# Changing a minibinder's interface with a DinB family protein

The starting design was a helical minibinder of 65 residues, modelled against a DinB family protein from Bacteroidota. Every structure and binding outcome described here was computed, not measured.

Target sequence: MNIEAIAAAYELQTSWFVHALENISEEESITSFAENFNPIKWIAGHLTDARMTVVSLLTDTPVHSTYKKQFGKGSSNLMDASFPTLEQIKTDWRSISEELKIGLTDLTNEKLQAKPPFQTSIPDETFLGLITYFVIHESFHIGQLSISRKLIQKPTMAMGRLIAV

Starting design: MSRSDLSEEELEKLRKVMKKDMFDGNQEEIDMVENDPELMENFMKLMENALAVMSRETVDAFLSR

In silico complex, binder last:
Amino acid sequence: MNIEAIAAAYELQTSWFVHALENISEEESITSFAENFNPIKWIAGHLTDARMTVVSLLTDTPVHSTYKKQFGKGSSNLMDASFPTLEQIKTDWRSISEELKIGLTDLTNEKLQAKPPFQTSIPDETFLGLITYFVIHESFHIGQLSISRKLIQKPTMAMGRLIAV
Amino acid sequence: MSRSDLSEEELEKLRKVMKKDMFDGNQEEIDMVENDPELMENFMKLMENALAVMSRETVDAFLSR
Repeated sequence: MNIEAIAAAYELQTSWFVHALENISEEESITSFAENFNPIKWIAGHLTDARMTVVSLLTDTPVHSTYKKQFGKGSSNLMDASFPTLEQIKTDWRSISEELKIGLTDLTNEKLQAKPPFQTSIPDETFLGLITYFVIHESFHIGQLSISRKLIQKPTMAMGRLIAV
Repeated sequence: MSRSDLSEEELEKLRKVMKKDMFDGNQEEIDMVENDPELMENFMKLMENALAVMSRETVDAFLSR
């Protein structure tokens, strides 16, 4: 498996995140539908935090500590005024997505084959396997956004590429 | 990998396993996807994109669940 497939998968998921959040108001984004559902804002922040984590690993830079605390694995899903707005999360997503594209382009074969800082459920124990895990996990959370859109009676998310800006 | 690399039986099993994993076993979400053709189409595209980054070994790990 190669990095080109990873980059292509991320590009589609970049667009799908944007489509999943189309026409979602700030109030709708913090709504708790039931105890088994995360608010849309939490999922969006969690996906953005995950990309920030991948970029940090690709560039050997510190993680975004506030995003990690607010949206990282195991964080509270109770959204209050201290959290960024959904629009700010969308802005941060666009920014980190560009950094991710650059980080993937700069990635060397030596790093791809190296042992990652932690292991995942993916059998490939290389850095490539770690990134593969993050792509798969991201797709799962986008699926949760697709469900949440239906719960608030929005049109089903579009699955095409973003319209050129 | 792509859908064409899997038998129909493997594909059906993978759909069920990944759907359960995606929604953390939340039967309400799983039922919503299974009963809404538009949600099913979106799920299939998400699964196909994830499949594109999987090796056979990774697919086999999912199928063994």

The binder's first two helices lay against target Phe140, Gly143, Ile147 and Leu151. Helix 3 stretched from target Lys150 past Trp16 to Ile6, and helix 4 rested on the target loop containing Pro123. Each candidate was made from the best design so far, the incumbent, and compared with it. Residues belong to the binder unless identified as the target's.

## The central helix and its flanks

The first candidate combined p.Asn26His, p.Leu46His and p.Asn49Tyr. Asn26 had hydrogen-bonded to the backbone of target Asn36, and Leu46 had sat against target Trp16, Ser139 and Ile142. Asn49 had touched target Ala9, Leu12 and Trp16, with hydrogen bonds to Gln13 and the Ala9 backbone. This candidate was expected to be a much weaker binder. It had no reliable pose, possibly because the new rings fitted poorly around target Trp16.

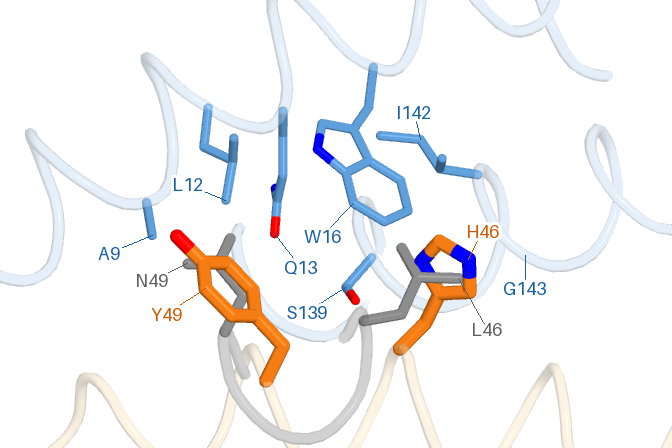
The changes p.Leu46His and p.Asn49Tyr near target Gln13, Trp16 and Ile142, with old side chains gray, new ones orange and target residues blue. The close-ups each come from a single predicted structure, whose polar contacts are dashed; some don't hold up in repeat predictions, and the text doesn't count them.

In helix 4, p.Ala61Ser altered a residue resting on target Pro123. Predicted binding stayed about the same, and the incumbent was kept. Serine made the same contact, suggesting that either small side chain suited this spot.

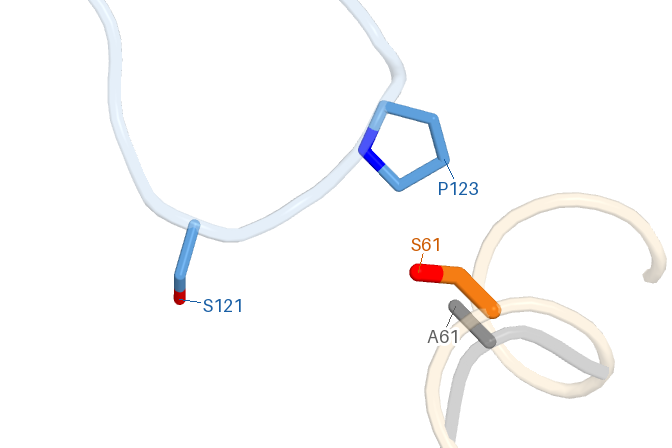
The change p.Ala61Ser beside target Ser121 and Pro123.

Next came p.Phe23Glu, p.Asn42Phe and p.Leu46Ala. Phe23 had covered target Gly143, Gln144 and Ile147. Asn42, a turn from Leu46, had touched target Met159 and hydrogen-bonded to target Ser146 and the Met157 backbone. A much weaker binder was expected, and it could not be placed with confidence. Losing hydrophobic bulk at both 23 and 46 was a plausible cause.

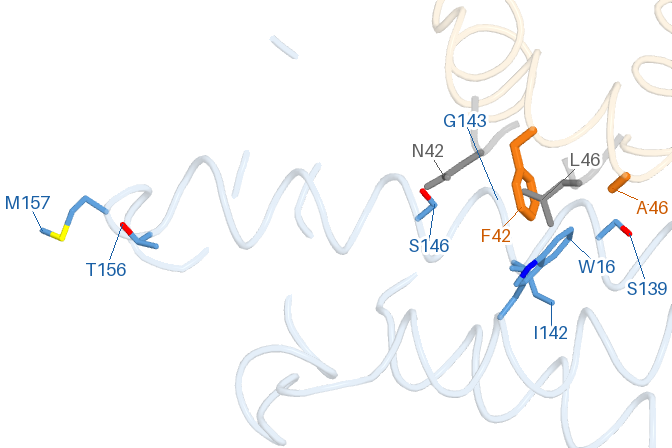
The changes p.Asn42Phe and p.Leu46Ala among target Trp16, Ile142 and Ser146.

In helix 1, p.Met22Phe replaced a side chain lying on target Phe140 and Gly143. The candidate was expected to be a comparable binder and was not adopted. Phe22 reached target Ile136 and Phe140, while Met18 and Asp21 lost hold of the latter, so gains and losses may have cancelled.

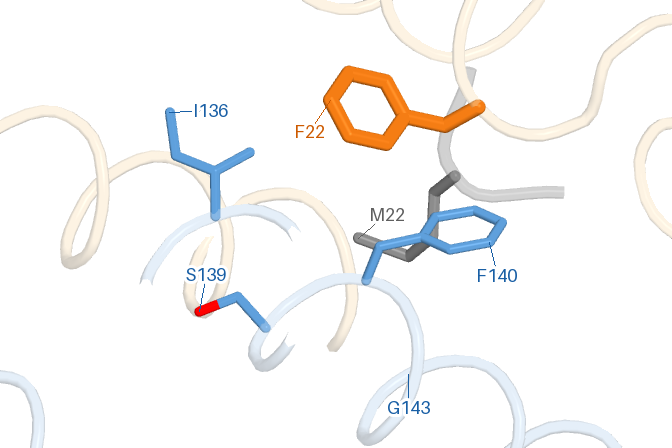
The change p.Met22Phe with target Ile136, Phe140 and Gly143.

Another candidate carried p.Glu29Gln, p.Leu46Glu and p.Ala50Leu. Glu29 had leaned on target Phe37 and Ile147, and Leu46 on the patch around target Trp16, while Ala50 had only grazed target Ile136 and Ser139. The expectation was a much weaker binder. No trustworthy pose emerged, perhaps because burying a charge at 46 was costly.

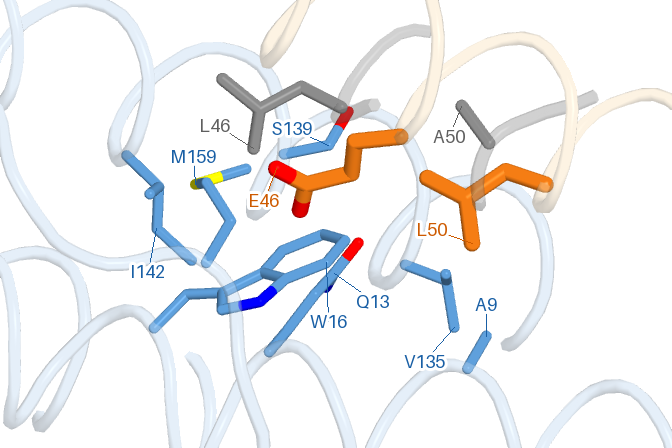
The changes p.Leu46Glu and p.Ala50Leu, overlaid on the incumbent's pose near target Trp16, Ser139 and Ile142.

## Around target Lys150

The changes p.Asp36Thr, p.Glu38Asp and p.Lys45Arg came together. Asp36 and Glu38 had formed salt bridges with target Lys150, and Lys45 had lain against target Trp16 and Met159. This combination was expected to be a weaker binder. Asp38 kept its bridge, but Thr36 scarcely reached the lysine, and Arg45 left target Trp16 while hydrogen-bonding to the Met159 backbone. Either loss could have mattered.

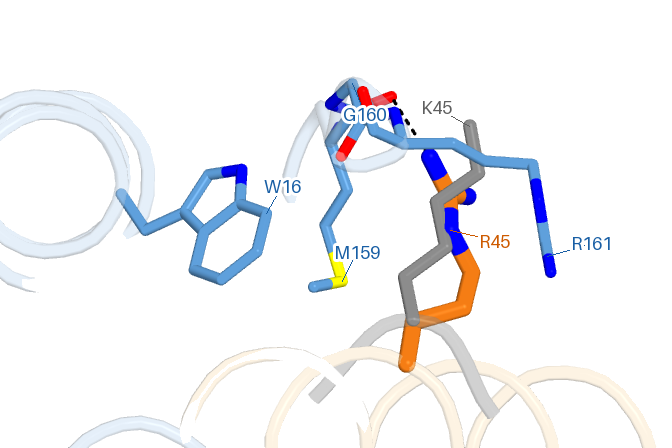
The change p.Lys45Arg beside target Trp16 and Met159.

With p.Met18Gln, p.Asp36Asn and p.Leu39Tyr, the contacts in question were Met18 on target Phe140, the Asp36 salt bridge, and Leu39 on target Ser146 and Lys150. The result was expected to be a far weaker binder. Its placement was uncertain, though neutralizing the aspartate while crowding a ring in nearby might have disrupted this patch.

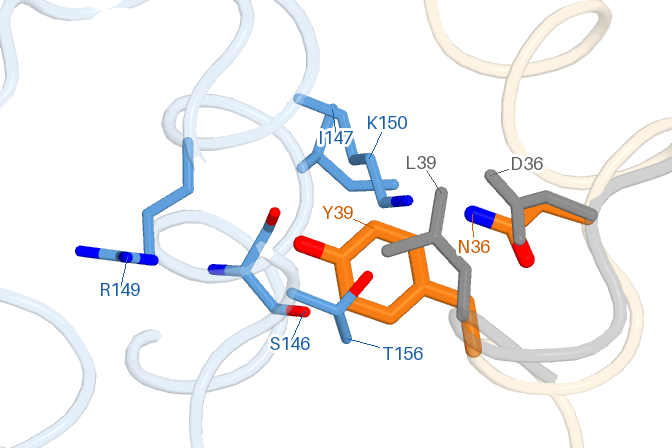
The changes p.Leu39Tyr and p.Asp36Asn, overlaid on the incumbent's pose near target Ser146 and Lys150.

On its own, p.Glu38Trp replaced the glutamate that paired with target Lys150 and hydrogen-bonded to target Thr156. A weaker binder was expected. Tryptophan still touched the threonine but made neither polar interaction, suggesting that bulk was a poor substitute, although helix 1 contacts also shifted.

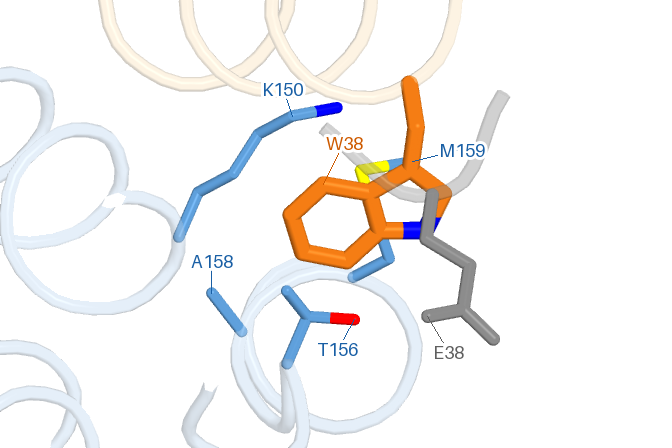
The change p.Glu38Trp with target Lys150 and Thr156.

## Along helix 3 and its neighbours

The next candidate joined p.Met22Arg, p.Val53Ile and p.Arg65Tyr. Met22 had contacted target Phe140 and Gly143, Val53 had nestled among target Ile6, Thr132 and Val135, and Arg65 had brushed target Ser121. It was expected to be a much weaker binder. Ile53 kept the valine's contacts and added target Ala5, but neither Arg22 nor Tyr65 engaged the target consistently. Putting a charge at hydrophobic position 22 seemed the likeliest cause.

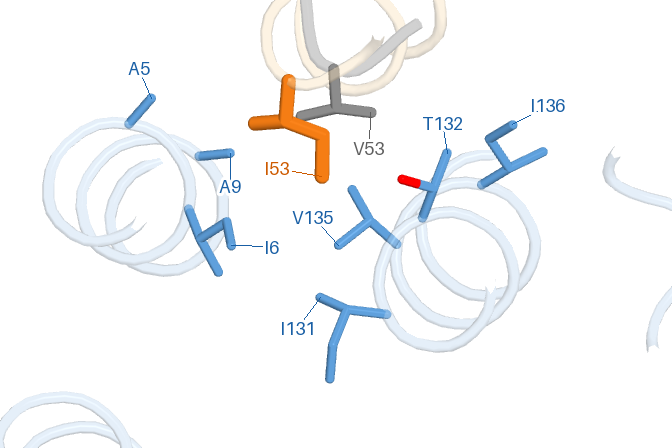
The change p.Val53Ile among target Ala5, Ile6, Thr132 and Val135.

The change p.Asn42Leu removed the amide that bonded to target Ser146 and Met157. Expected binding was essentially unchanged, so Asn42 stayed. Leucine lay against both residues and target Met159, and this packing apparently made up for the hydrogen bonds.

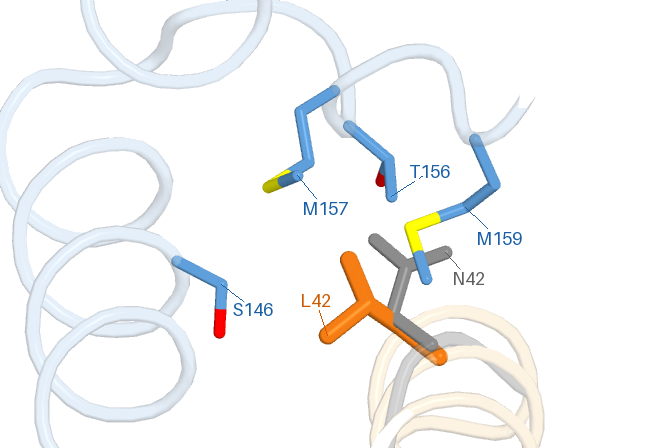
The change p.Asn42Leu beside target Ser146, Met157 and Met159.

Then p.Glu28Ile, p.Asn42Trp and p.Asn49Glu altered a contact with target Phe37 and both hydrogen-bonding asparagines of helix 3. This set was expected to give a far weaker binder, and no dependable pose was found. Tryptophan may have been too large at 42, or glutamate unwelcome beside target Leu12 and Trp16.

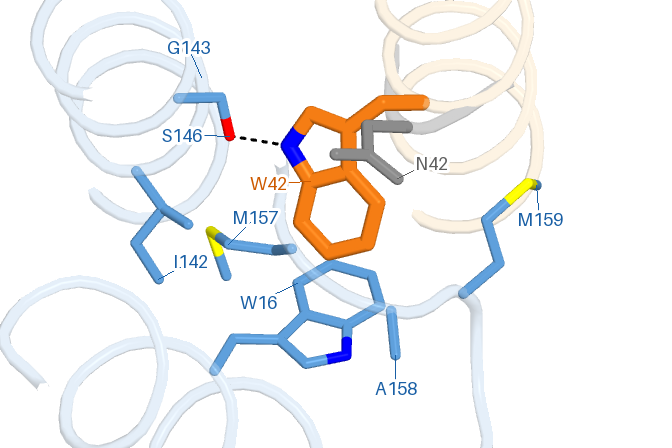
The change p.Asn42Trp near target Trp16, Ser146 and Met159.

A further candidate combined p.Asp21Glu, p.Glu29Phe and p.Asn49Val. Asp21 had touched target Phe140, Glu29 had touched target Phe37 and Ile147, and Asn49 had bonded to target Ala9 and Gln13. It was expected to be a stronger binder and became the incumbent, carrying all three changes forward. Glu21 kept its contact, Phe29 added target Leu151, and Val49 sat against target Ala9 and Trp16 without the hydrogen bonds. Elsewhere, Glu38 lost its salt bridge. A better match between nonpolar surfaces probably helped, but no single change could be credited.

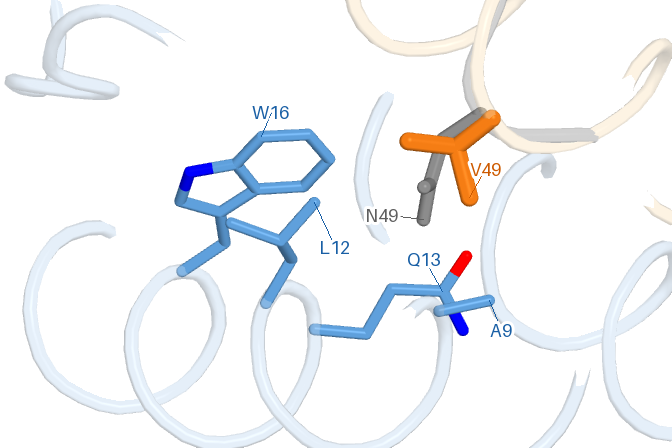
The change p.Asn49Val with target Ala9, Leu12, Gln13 and Trp16.

## Facing target Ile136

In the loop after helix 3, p.Met54Arg replaced a methionine touching target Ile136. The prediction pointed to a much weaker binder. Arg54 still reached the isoleucine, and Glu48 gained a salt bridge with target Arg161, but Val49 lost target Ala9 and Thr58 lost target Ile122. The cost of holding a charge against a nonpolar side chain may have outweighed any gain.

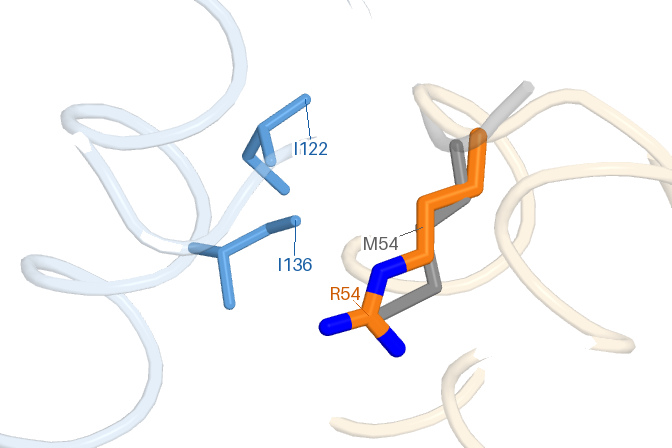
The change p.Met54Arg beside target Ile122 and Ile136.

Nearby, p.Ala50Met lengthened a side chain that had hardly reached target Ile136 and Ser139. This candidate was expected to be a stronger binder and took over as incumbent. Met50 settled against both residues and target Phe140, Phe62 shifted from target Phe140 to Ile136, and the Glu38 salt bridge returned. The flexible, nonpolar methionine probably filled space that alanine had left empty.

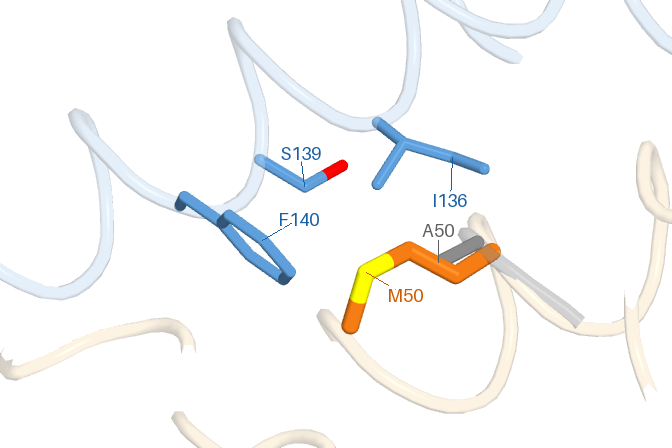
The change p.Ala50Met among target Ile136, Ser139 and Phe140.

## Toward the ends of the interface

In helix 2, p.Phe29Asn removed a ring that by then touched target Ala34, Phe37, Ile147 and Leu151. A binder of similar strength was expected, and Phe29 was retained. Asn29 made only glancing contact, while Val33 gained target Ile147. The contacts did not readily explain this tolerance, which cautioned against crediting Phe29 for the earlier gain.

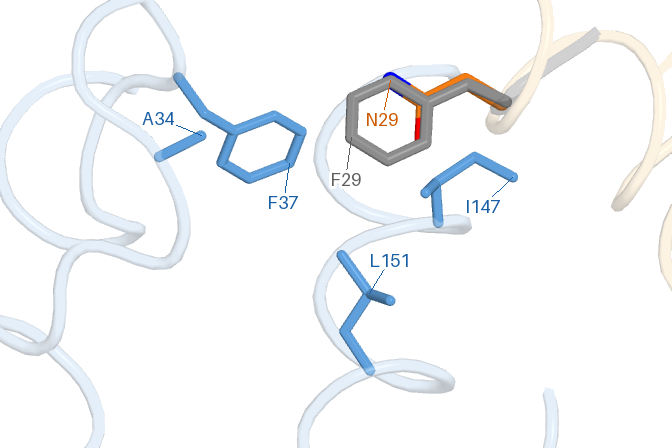
The change p.Phe29Asn with target Ala34, Phe37, Ile147 and Leu151.

Another combination was p.Phe23Met, p.Asn42Met and p.Val53Lys. Phe23 had covered target Gly143, Gln144 and Ile147, Asn42 had engaged target Met157 and Met159, and Val53 had sat among target Ala5, Ile6, Thr132 and Val135. It was expected to be a much weaker binder and lacked a credible pose. Lysine in the valine's largely nonpolar niche was one possible reason.

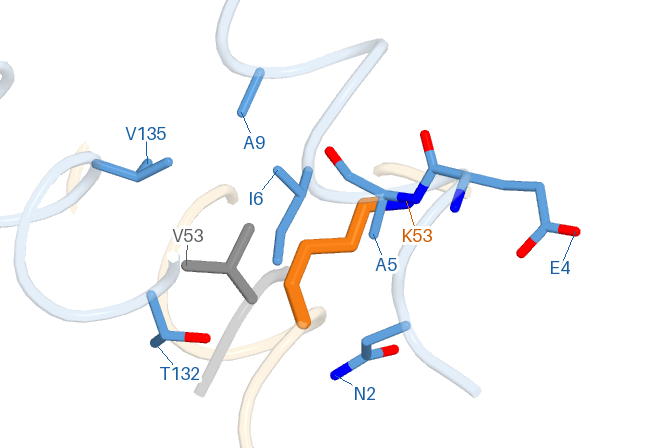
The change p.Val53Lys, overlaid on the incumbent's pose near target Ile6, Thr132 and Val135.

In helix 4, p.Glu57Asn shortened a residue resting on target Pro123. The candidate was expected to bind about as well as the incumbent, which remained in place. Asn57 only skimmed the loop, but Ser55 and Thr58 gained hydrogen bonds to target Asp124, perhaps in compensation.

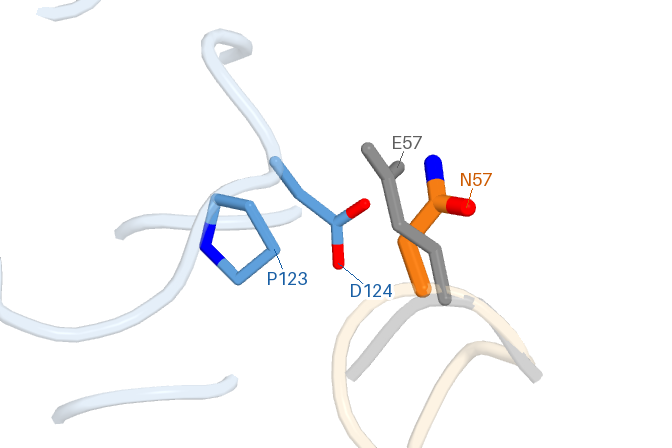
The change p.Glu57Asn beside target Pro123 and Asp124.

## The whole interface

The best design carried p.Asp21Glu, p.Glu29Phe, p.Asn49Val and p.Ala50Met. It was expected to be a much stronger binder than the starting design, and its interface was predicted with confidence.

Final design: MSRSDLSEEELEKLRKVMKKEMFDGNQEFIDMVENDPELMENFMKLMEVMLAVMSRETVDAFLSR

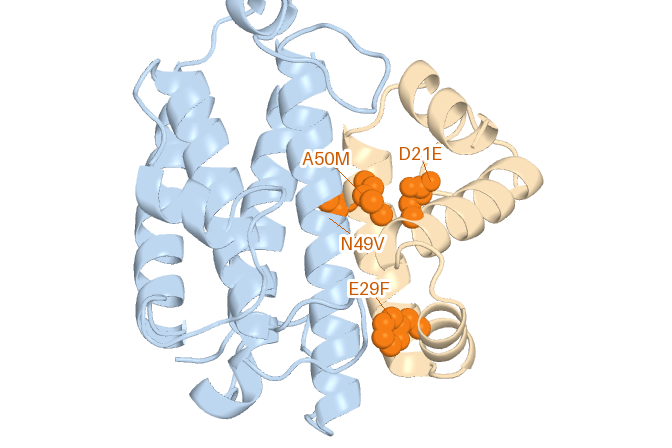
The final complex, with the target pale blue, the binder pale orange and side chains that differ from the start as orange spheres.

The predictions favored a nonpolar stripe along helix 3: Leu46 and Val49 against target Trp16, Met50 against target Ile136 and Phe140, and Val53 against target Ile6 and Val135. Methionine at 50 was the only gain traced to a single change. Hydrophobic Met22, Phe23 and Met54 flanked this stripe, while acidic residues at 36 and 38 were favored beside target Lys150.

Positions 29, 57 and 61 each tolerated a small polar replacement, 22 accepted phenylalanine, and 42 accepted leucine. The predictions argued most directly against arginine at 54 and tryptophan at 38. They also disfavored replacing Leu46 or placing a charge at 22, 23, 49 or 53, though that evidence came only from candidates with several changes.